The starting design was a 72-residue minibinder that laid two helices across its target, a MarR family protein from Actinomycetes.

Target sequence: MHHNPDDDLIDALGQTAFMTMGVLTGLAADAGLSLTQLRVLAILRDRRLRMSDLAEYLGLEKSTMSGLVSRAERARLLARVPNEQDARSVDVVLTDRGRDVADSLTVALRDTLLPLTERISVADRHALAALLRRMLP

Starting sequence: SSDDDDKELKKQLKEIKKFFNKQIKAAKKVLKKGKKDDDVDDETIKEYEQDLPNLKLDYKLYKILLRRRYRR

Predicted structure:
């Protein structure tokens, strides 16, 4: 069976995904979080979402999402607030502490990945980022 | 060719092992600490417990793809 160059690219993307997920899991753990909790912080960084919308982003059942939000709320990372257009609906936002944690995780992610990028030139890093932006939806 | 590929594969396997072991160690630490902390509920413990085997699986999958690159 001959090597397909497109398979090499797909494999490299897979390796990148598995490595990056590993980094995120470890960074979440260093901050006392599960990976799922880290994902919640990332989604809510610059936005306020209905509980149902957050569940859709995470691919979770609404009841599972409610439990997750309650746990994060007890950890003071996020808060439930009434929806302004439908008082029976609940929005989820980050607290100031949650935002600080999310910002710290962003810095930690950069610091962990930056040494890997130093294996390629600054010009190639720039080109790679541009190519990835064109490729991703 | 094949001797150089084997040497490079061994080098890359050693590097990625160190990388994933760091993350696995962090995941084990948060689980151990959480089990001793009365304020951490059972659902959070389950999330920590799930993170560890998923991380080990991602490490295994990374290695599978890495080895495939060198088998041609």
């Amino acid at each position: 069976m001959h090597h397909n160059p497109d398979d090499d690219l797909i494999d490299a993307l897979g390796q990148t995904a598995f490595m990056t997920m590993g980094v995120l899991t470890g960074l979440a753990a260093d901050a006392g979080l599960s990976l799922t909790q880290l994902r919640v912080l990332a989604i809510l960084r610059d936005r306020r979402l209905r509980m149902s919308d957050l569940a859709e982003y995470l691919g979770l059942e609404k009841s599972t999402m409610s439990g997750l939000v309650s746990r994060a709320e007890r950890a003071r990372l996020l808060a439930r607030v009434p929806n302004e257009q439908d008082a029976r609906s609940v929005d989820v936002v980050l607290t100031d502490r949650g935002r600080d944690v999310a910002d710290s995780l962003t810095v930690a992610l950069r610091d962990t990945l930056l040494p890997l990028t130093e294996r390629i030139s600054v010009a190639d890093r720039h080109a790679l980022a541009a190519l990835l932006r064109r490729m991703l939806p | 060719s094949s001797d150089d590929d084997d040497k490079e594969l061994k080098k890359q396997l050693k590097e990625i092992k160190k990388f994933f072991n760091k993350q696995i160690k962090a995941a084990k630490k948060v689980l151990k600490k959480g089990k001793k902390d009365d304020d951490v509920d059972d659902e959070t413990i389950k999330e920590y417990e799930q993170d560890l085997p998923n991380l080990k699986l991602d490490y295994k999958l990374y290695k599978i793809l890495l080895r495939r690159r060198y088998r041609r």

The binder's first helix ran along the target from M19 to G32. Its second helix reached from the target's S34 and R71, past F18, to D11. Mostly nonpolar contacts filled the middle of the interface, with salt bridges around the edges. All structures and binding effects described here were computed, and none was measured in an experiment.

Each variant was compared with the parent sequence, the best design up to that point, and its replacements were carried forward only if it did better.

## Variant 1: positions 44 and 62

Replacing T with D at position 44 and Y with Q at position 62 had a negative predicted effect. In the second helix, T44 had hydrogen-bonded to target R71, while Y62 had rested against target Q15 and M19. The variant could not be placed reliably, so losing the aromatic ring was only one possible cause.

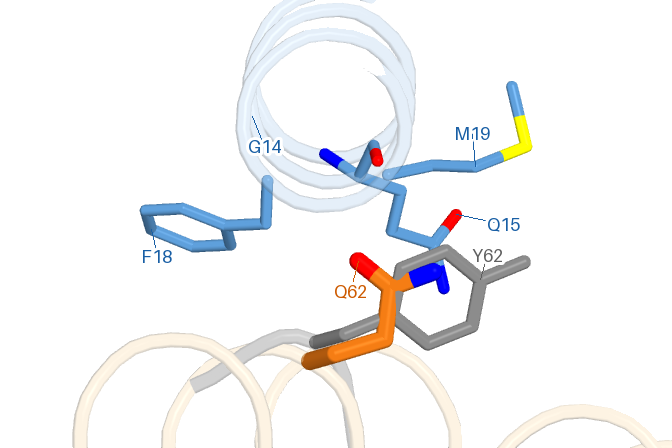
Y to Q at position 62, with the old side chain gray, the new one orange, and target G14, Q15, F18 and M19 blue. Dashes in these pictures mark polar contacts in a single prediction; some don't hold up in repeat predictions, and the text doesn't count them.

## Variant 2: positions 19 and 68

With F to L at position 19 and R to F at position 68, the design was far less likely to bind, by the model. Binder F19 had covered target M19 and V23, and binder R68 had formed a salt bridge with target D11. No dependable complex emerged, perhaps because leucine offered less surface and phenylalanine no charge.

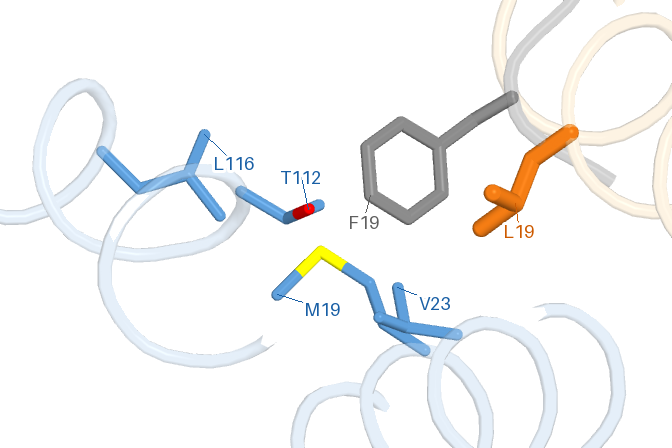
F to L at position 19, near target M19, V23, T112 and L116.

## Variant 3: positions 27 and 65

The predicted effect of A to L at position 27 and L to R at position 65 was strongly negative. Binder A27 had only grazed target A29, whereas L65 had nestled among target D11, G14, Q15 and F18. The new arrangement was uncertain, but a long, charged arginine plausibly suited that snug site poorly.

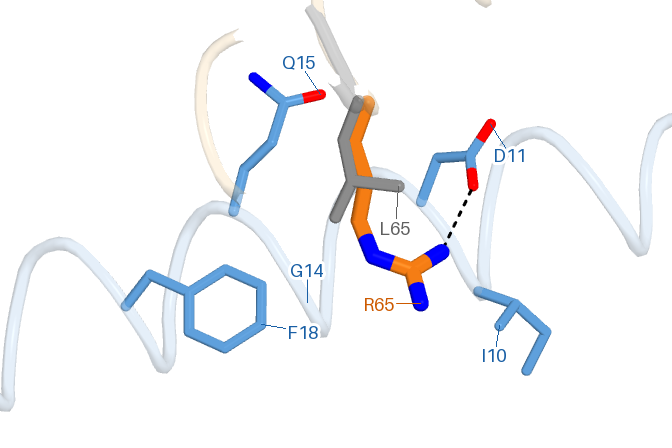
L to R at position 65, among target I10, D11, G14, Q15 and F18.

## Variant 4: positions 61 and 65

L to V at position 61 and L to F at position 65 made binding much less likely, by the model. Both leucines had leaned on target F18 from the second helix. Although the replacements were also hydrophobic, the binder found no clear placement, suggesting that shape mattered here as well.

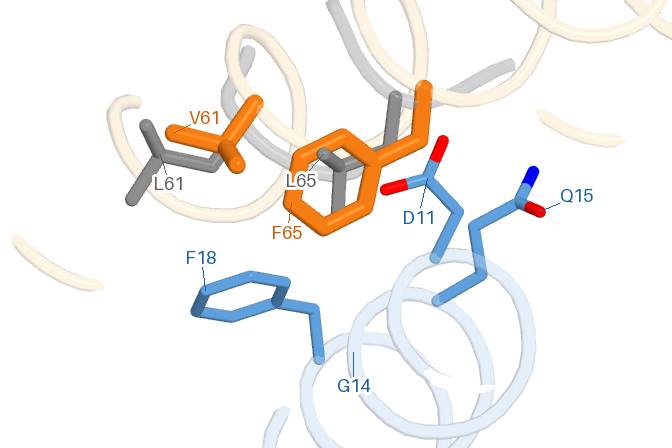
L to V at position 61 and L to F at position 65, with target D11, G14, Q15 and F18.

## Variant 5: positions 26 and 58

This variant combined A to I at position 26 with D to E at position 58, for a large negative predicted effect. Binder A26 had sat against target G26, and binder D58 against target F18. Glycine lets a neighboring helix approach closely, so isoleucine may have forced the helices apart, though no trustworthy structure was available to show it.

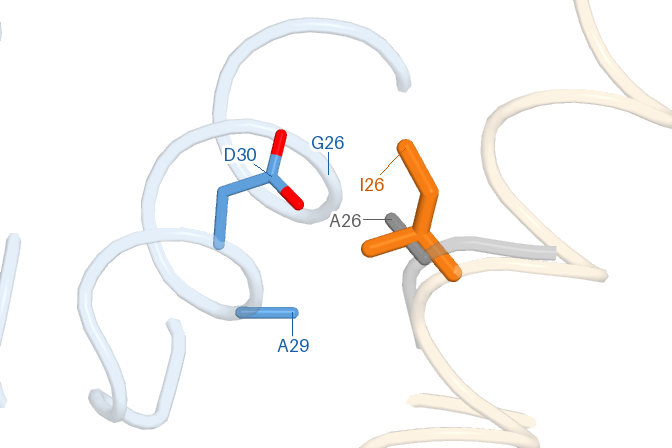
A to I at position 26, opposite target G26, A29 and D30.

## Variant 6: positions 47 and 65

After E to I at position 47 and L to N at position 65, the model judged binding far less likely. Binder E47 had made a hydrogen bond to target S34 and a salt bridge to target R71, neither possible for an isoleucine side chain. Asparagine put a polar group where leucine had met target F18. Either change might have explained why the variant lacked a well-defined position.

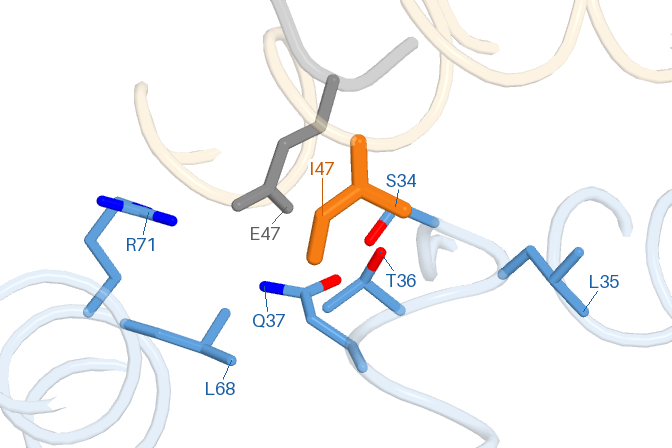
E to I at position 47, overlaid on the parent's pose, near target S34, Q37, L68 and R71.

## Variant 7: positions 15 and 16

For E to A at position 15 and I to A at position 16, the predicted effect was negative. The salt bridge from binder E15 to target R119 disappeared, which probably contributed. Position 16 had no lasting contact with the target before or after, but its isoleucine may have supported the binder's own fold.

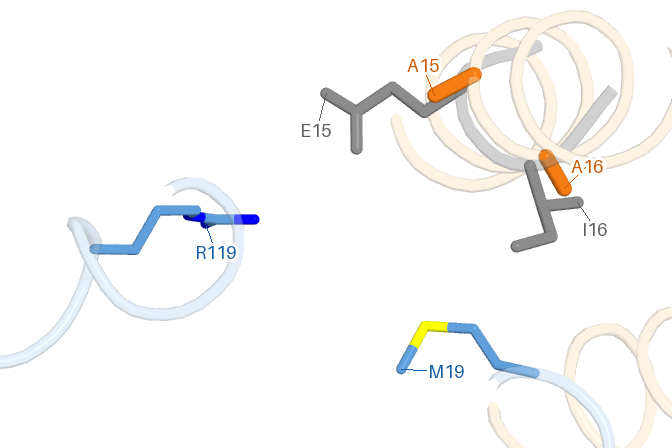
E to A at position 15 and I to A at position 16, with target M19 and R119.

## Variant 8: positions 47 and 65

E to N at position 47, together with L to H at position 65, had a strongly negative predicted effect. The complex could not be modelled with confidence. Neutral asparagine could not reproduce the salt bridge to target R71, and histidine was presumably a poor substitute for leucine beside target G14 and F18.

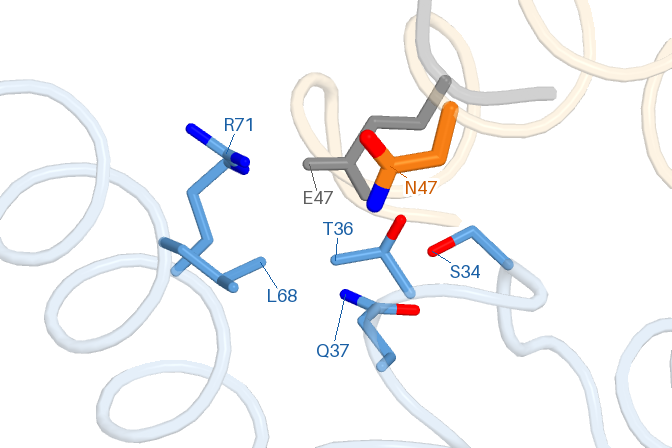
E to N at position 47, overlaid on the parent's pose, near target S34, Q37 and R71.

## Variant 9: positions 26 and 41

A design carrying A to V at position 26 and D to E at position 41 was less likely to bind, by the model. In the binder's loop, E41 preserved the contact with target R71 and the salt bridge to R74. Valine, however, only brushed target G26, A29 and D30, and binder Q23, V30 and Y48 lost their packing against target G26, G32 and L33, respectively. The branched side chain seemed to have disturbed the close fit of the helices.

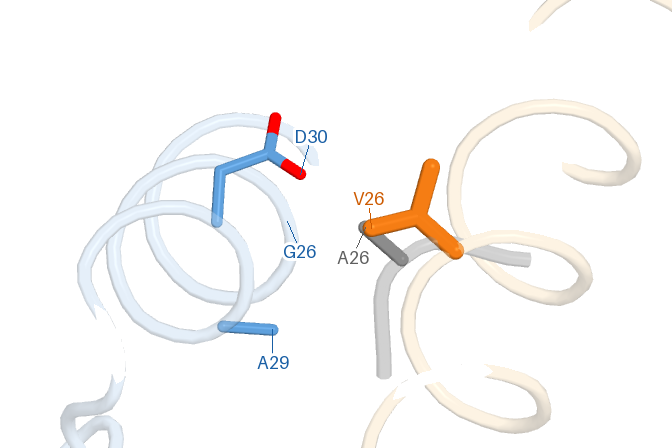
A to V at position 26, opposite target G26, A29 and D30.

## Variant 10: positions 41 and 72

Pairing D to E at position 41 with R to P at position 72 gave an essentially neutral predicted effect, and the parent sequence stayed. E41 again held target R71 and R74, while the binder's last residue traded contact with target H3 for a faint touch on M1. This pointed to valine as the likelier problem in the previous variant.

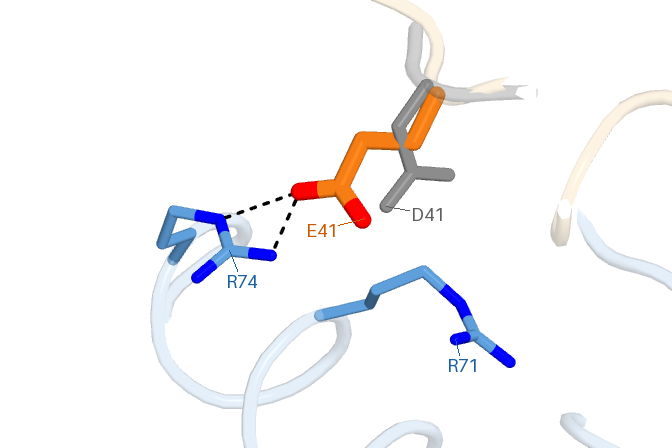
D to E at position 41, beside target R71 and R74.

## Variant 11: positions 23 and 61

The predicted effect of Q to N at position 23 and L to G at position 61 was positive. Binder N23 gave up glutamine's contact with target V23, stayed against G22 and G26, and gained a hydrogen bond to the G22 backbone. Binder G61 scarcely reached target F18, where leucine had packed. The shorter amide's new bond may have outweighed that loss, although the replacements were not tested separately. Both entered the parent sequence.

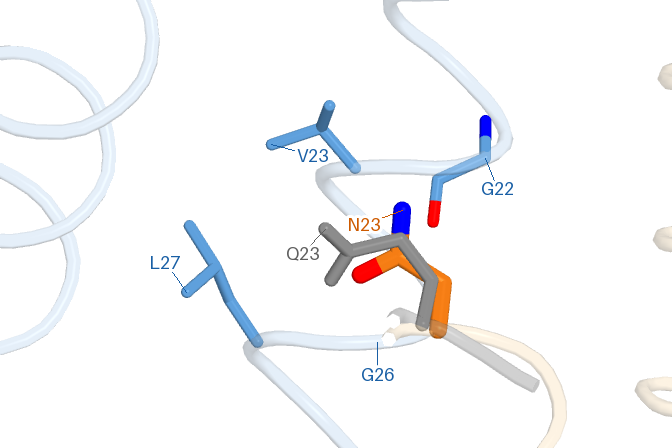
Q to N at position 23, alongside target G22, V23, G26 and L27.

## Variant 12: positions 23 and 51

N to Q at position 23 and D to W at position 51 left the design far less likely to bind, by the model. N23 and D51 had hydrogen-bonded to the target backbone at G22 and L35, respectively. The variant had no reliable placement. Because the starting design had docked with glutamine at position 23, the bulky tryptophan was the stronger suspect.

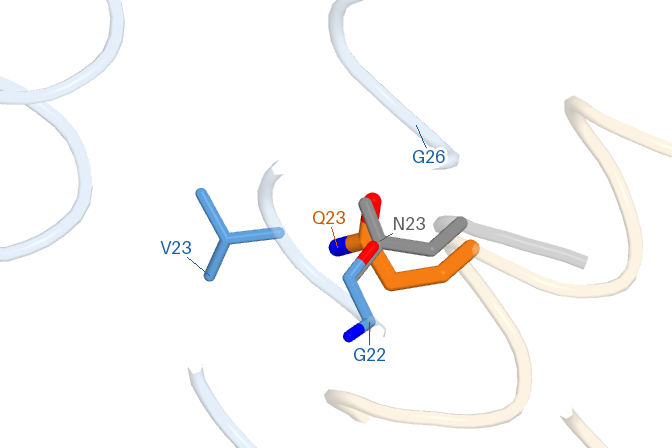
N to Q at position 23, alongside target G22, V23 and G26.

## Variant 13: positions 55 and 62

With L to D at position 55 and Y to F at position 62, the predicted effect was sharply negative. Binder L55 had lain over target G22, and Y62 against target Q15, F18 and M19. The new contacts were uncertain. Burying a charge near G22 was probably costly, but removing the tyrosine hydroxyl could also have mattered.

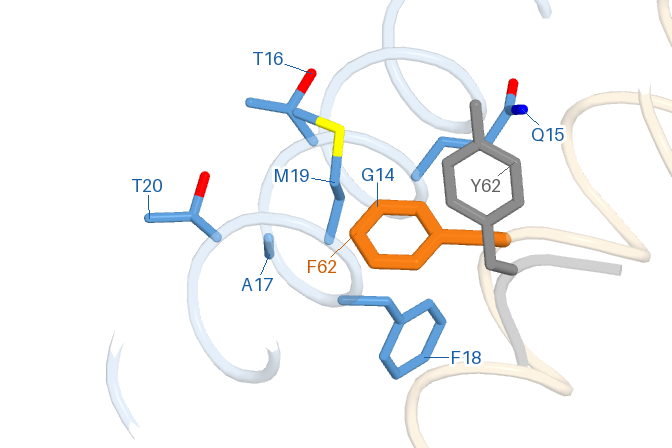
Y to F at position 62, overlaid on the parent's pose, near target Q15, F18 and M19.

## Variant 14: positions 58 and 69

D to W at position 58 and R to Q at position 69 made binding more likely, by the model. Aspartate had touched only target F18, whereas tryptophan spread across F18, M21 and L35. Binder Q69 just skimmed target Q15, where arginine had made no persistent contact. Covering the hydrophobic patch with a large ring was the likelier source of the gain, even though binder F20 and E47 lost packing against target M19 and S34, respectively. Both replacements were carried forward.

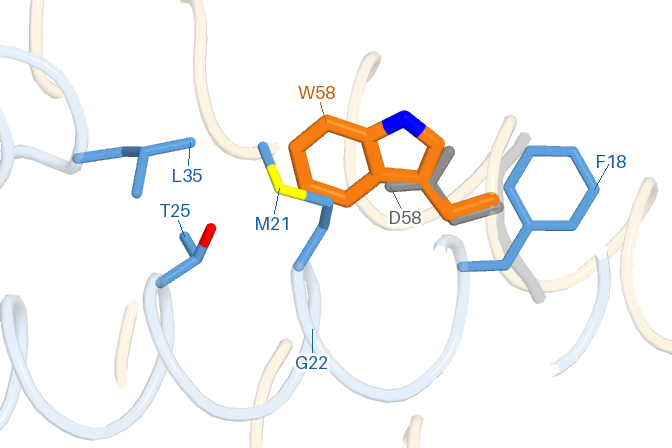
D to W at position 58, with target F18, M21, G22, T25 and L35.

## Variant 15: positions 47 and 48

The model found binding much less likely after E to R at position 47 and Y to G at position 48. Binder E47 had paired with target R71, and Y48 had hydrogen-bonded to the target's G32 backbone while resting on L33 and S34. No convincing complex was predicted, consistent with repulsion between arginines, loss of the tyrosine contacts, or both.

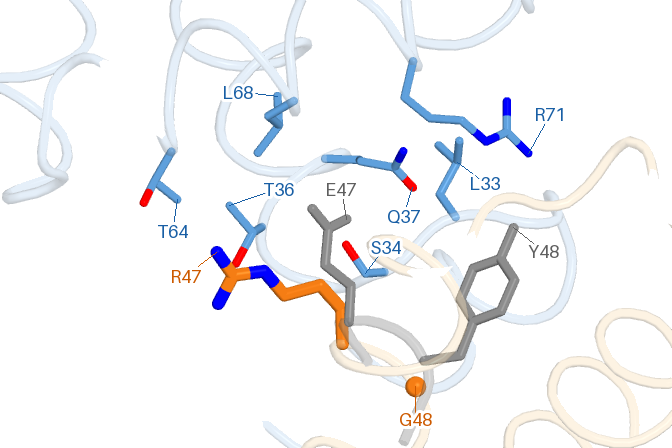
E to R at position 47 and Y to G at position 48, near target L33, S34 and R71.

## Variant 16: positions 41 and 51

D to P at position 41 and D to L at position 51 together had a large negative predicted effect. Binder P41 still touched target R71 but lacked the salt bridges to R71 and R74. L51 lay against target T25 and L35 without aspartate's hydrogen bond to the L35 backbone. Binder T44 and E47 also lost their polar links to R71. New contacts, including a salt bridge from binder E43 to R71, apparently did not compensate.

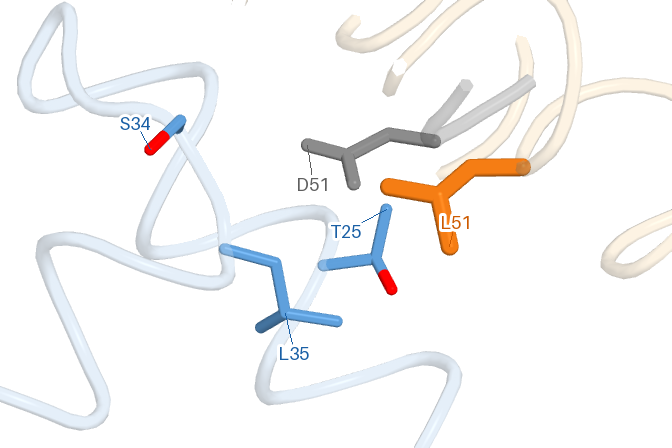
D to L at position 51, beside target T25, S34 and L35.

## Variant 17: positions 30 and 42

For V to L at position 30 and D to P at position 42, the predicted effect was positive. Leucine kept valine's contacts with target A29 and G32 and also reached L33, which binder Y48 no longer touched. Position 42 made no sustained target contact in either form. The longer reach of leucine may have helped, as may proline's rigidity at the start of the second helix. The parent sequence took up both.

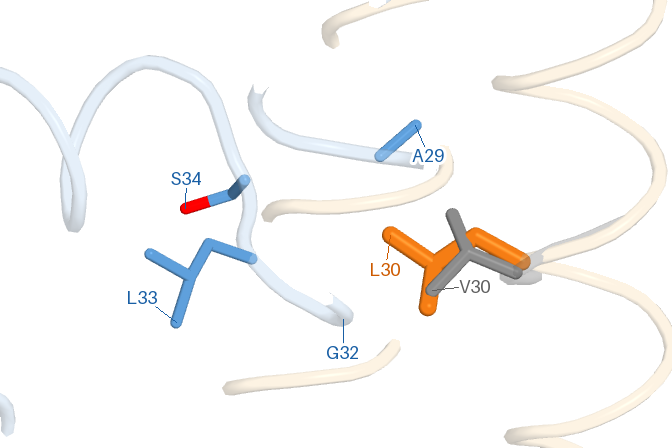
V to L at position 30, near target A29, G32, L33 and S34.

## Variant 18: positions 20 and 65

With F to L at position 20 and L to I at position 65, the design became far less likely to bind, by the model. In the parent sequence, F20 had again touched target M19, and L65 had still occupied its site by target G14 and F18. The variant's placement was unresolved. Even isoleucine's different branching may have fitted poorly, though loss of the F20 ring could not be excluded.

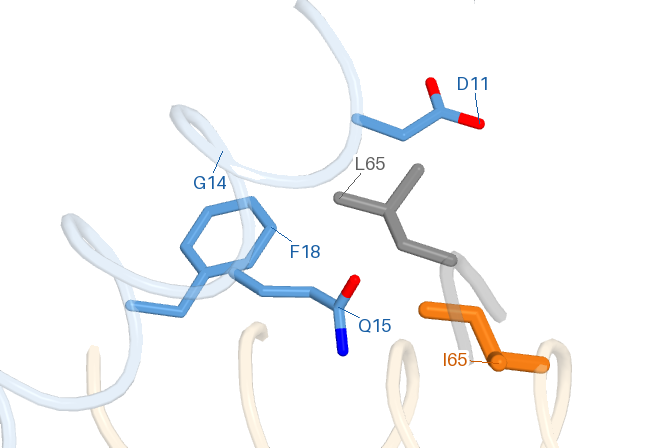
L to I at position 65, overlaid on the parent's pose, among target D11, G14, Q15 and F18.

## What the predictions favored

The best design was variant 17, which the model found far more likely to bind than the starting design, with a confidently predicted interface. It carried Q to N at position 23, V to L at position 30, D to P at position 42, D to W at position 58, L to G at position 61 and R to Q at position 69.

Final sequence: SSDDDDKELKKQLKEIKKFFNKNIKAAKKLLKKGKKDDDVDPETIKEYEQDLPNLKLWYKGYKILLRRQYRR

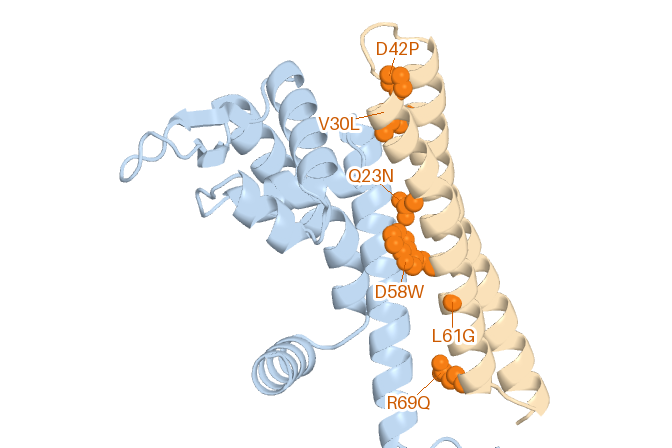
The whole final complex, with the target pale blue, the binder pale orange, and side chains that differ from the start as orange spheres.

Because replacements came in pairs, preferences at single positions remained inferences. The predictions favored close hydrophobic cover along the target helix bearing F18 and M19, supplied by binder F19, F20, L55, W58, Y62 and L65, with L30 extending it to target L33. Opposite target G22 and G26, they favored short side chains: a hydrogen-bonding asparagine at binder position 23 and alanine at 26.

Around this core, the preferred chemistry was polar. Acidic binder residues D41 and E47 met the target's R71 and R74 patch, aided by the T44 hydroxyl, while binder Y48 and D51 hydrogen-bonded to the target backbone. Binder E15 and R68 paired with target R119 and D11, respectively.

The changes to avoid, by the model, were enlarging position 26, placing a charge at 55, trading D51 for a hydrophobic residue, and removing or reversing the paired charges. The same held for replacing L65, since every variant that did so was predicted to be far less likely to bind.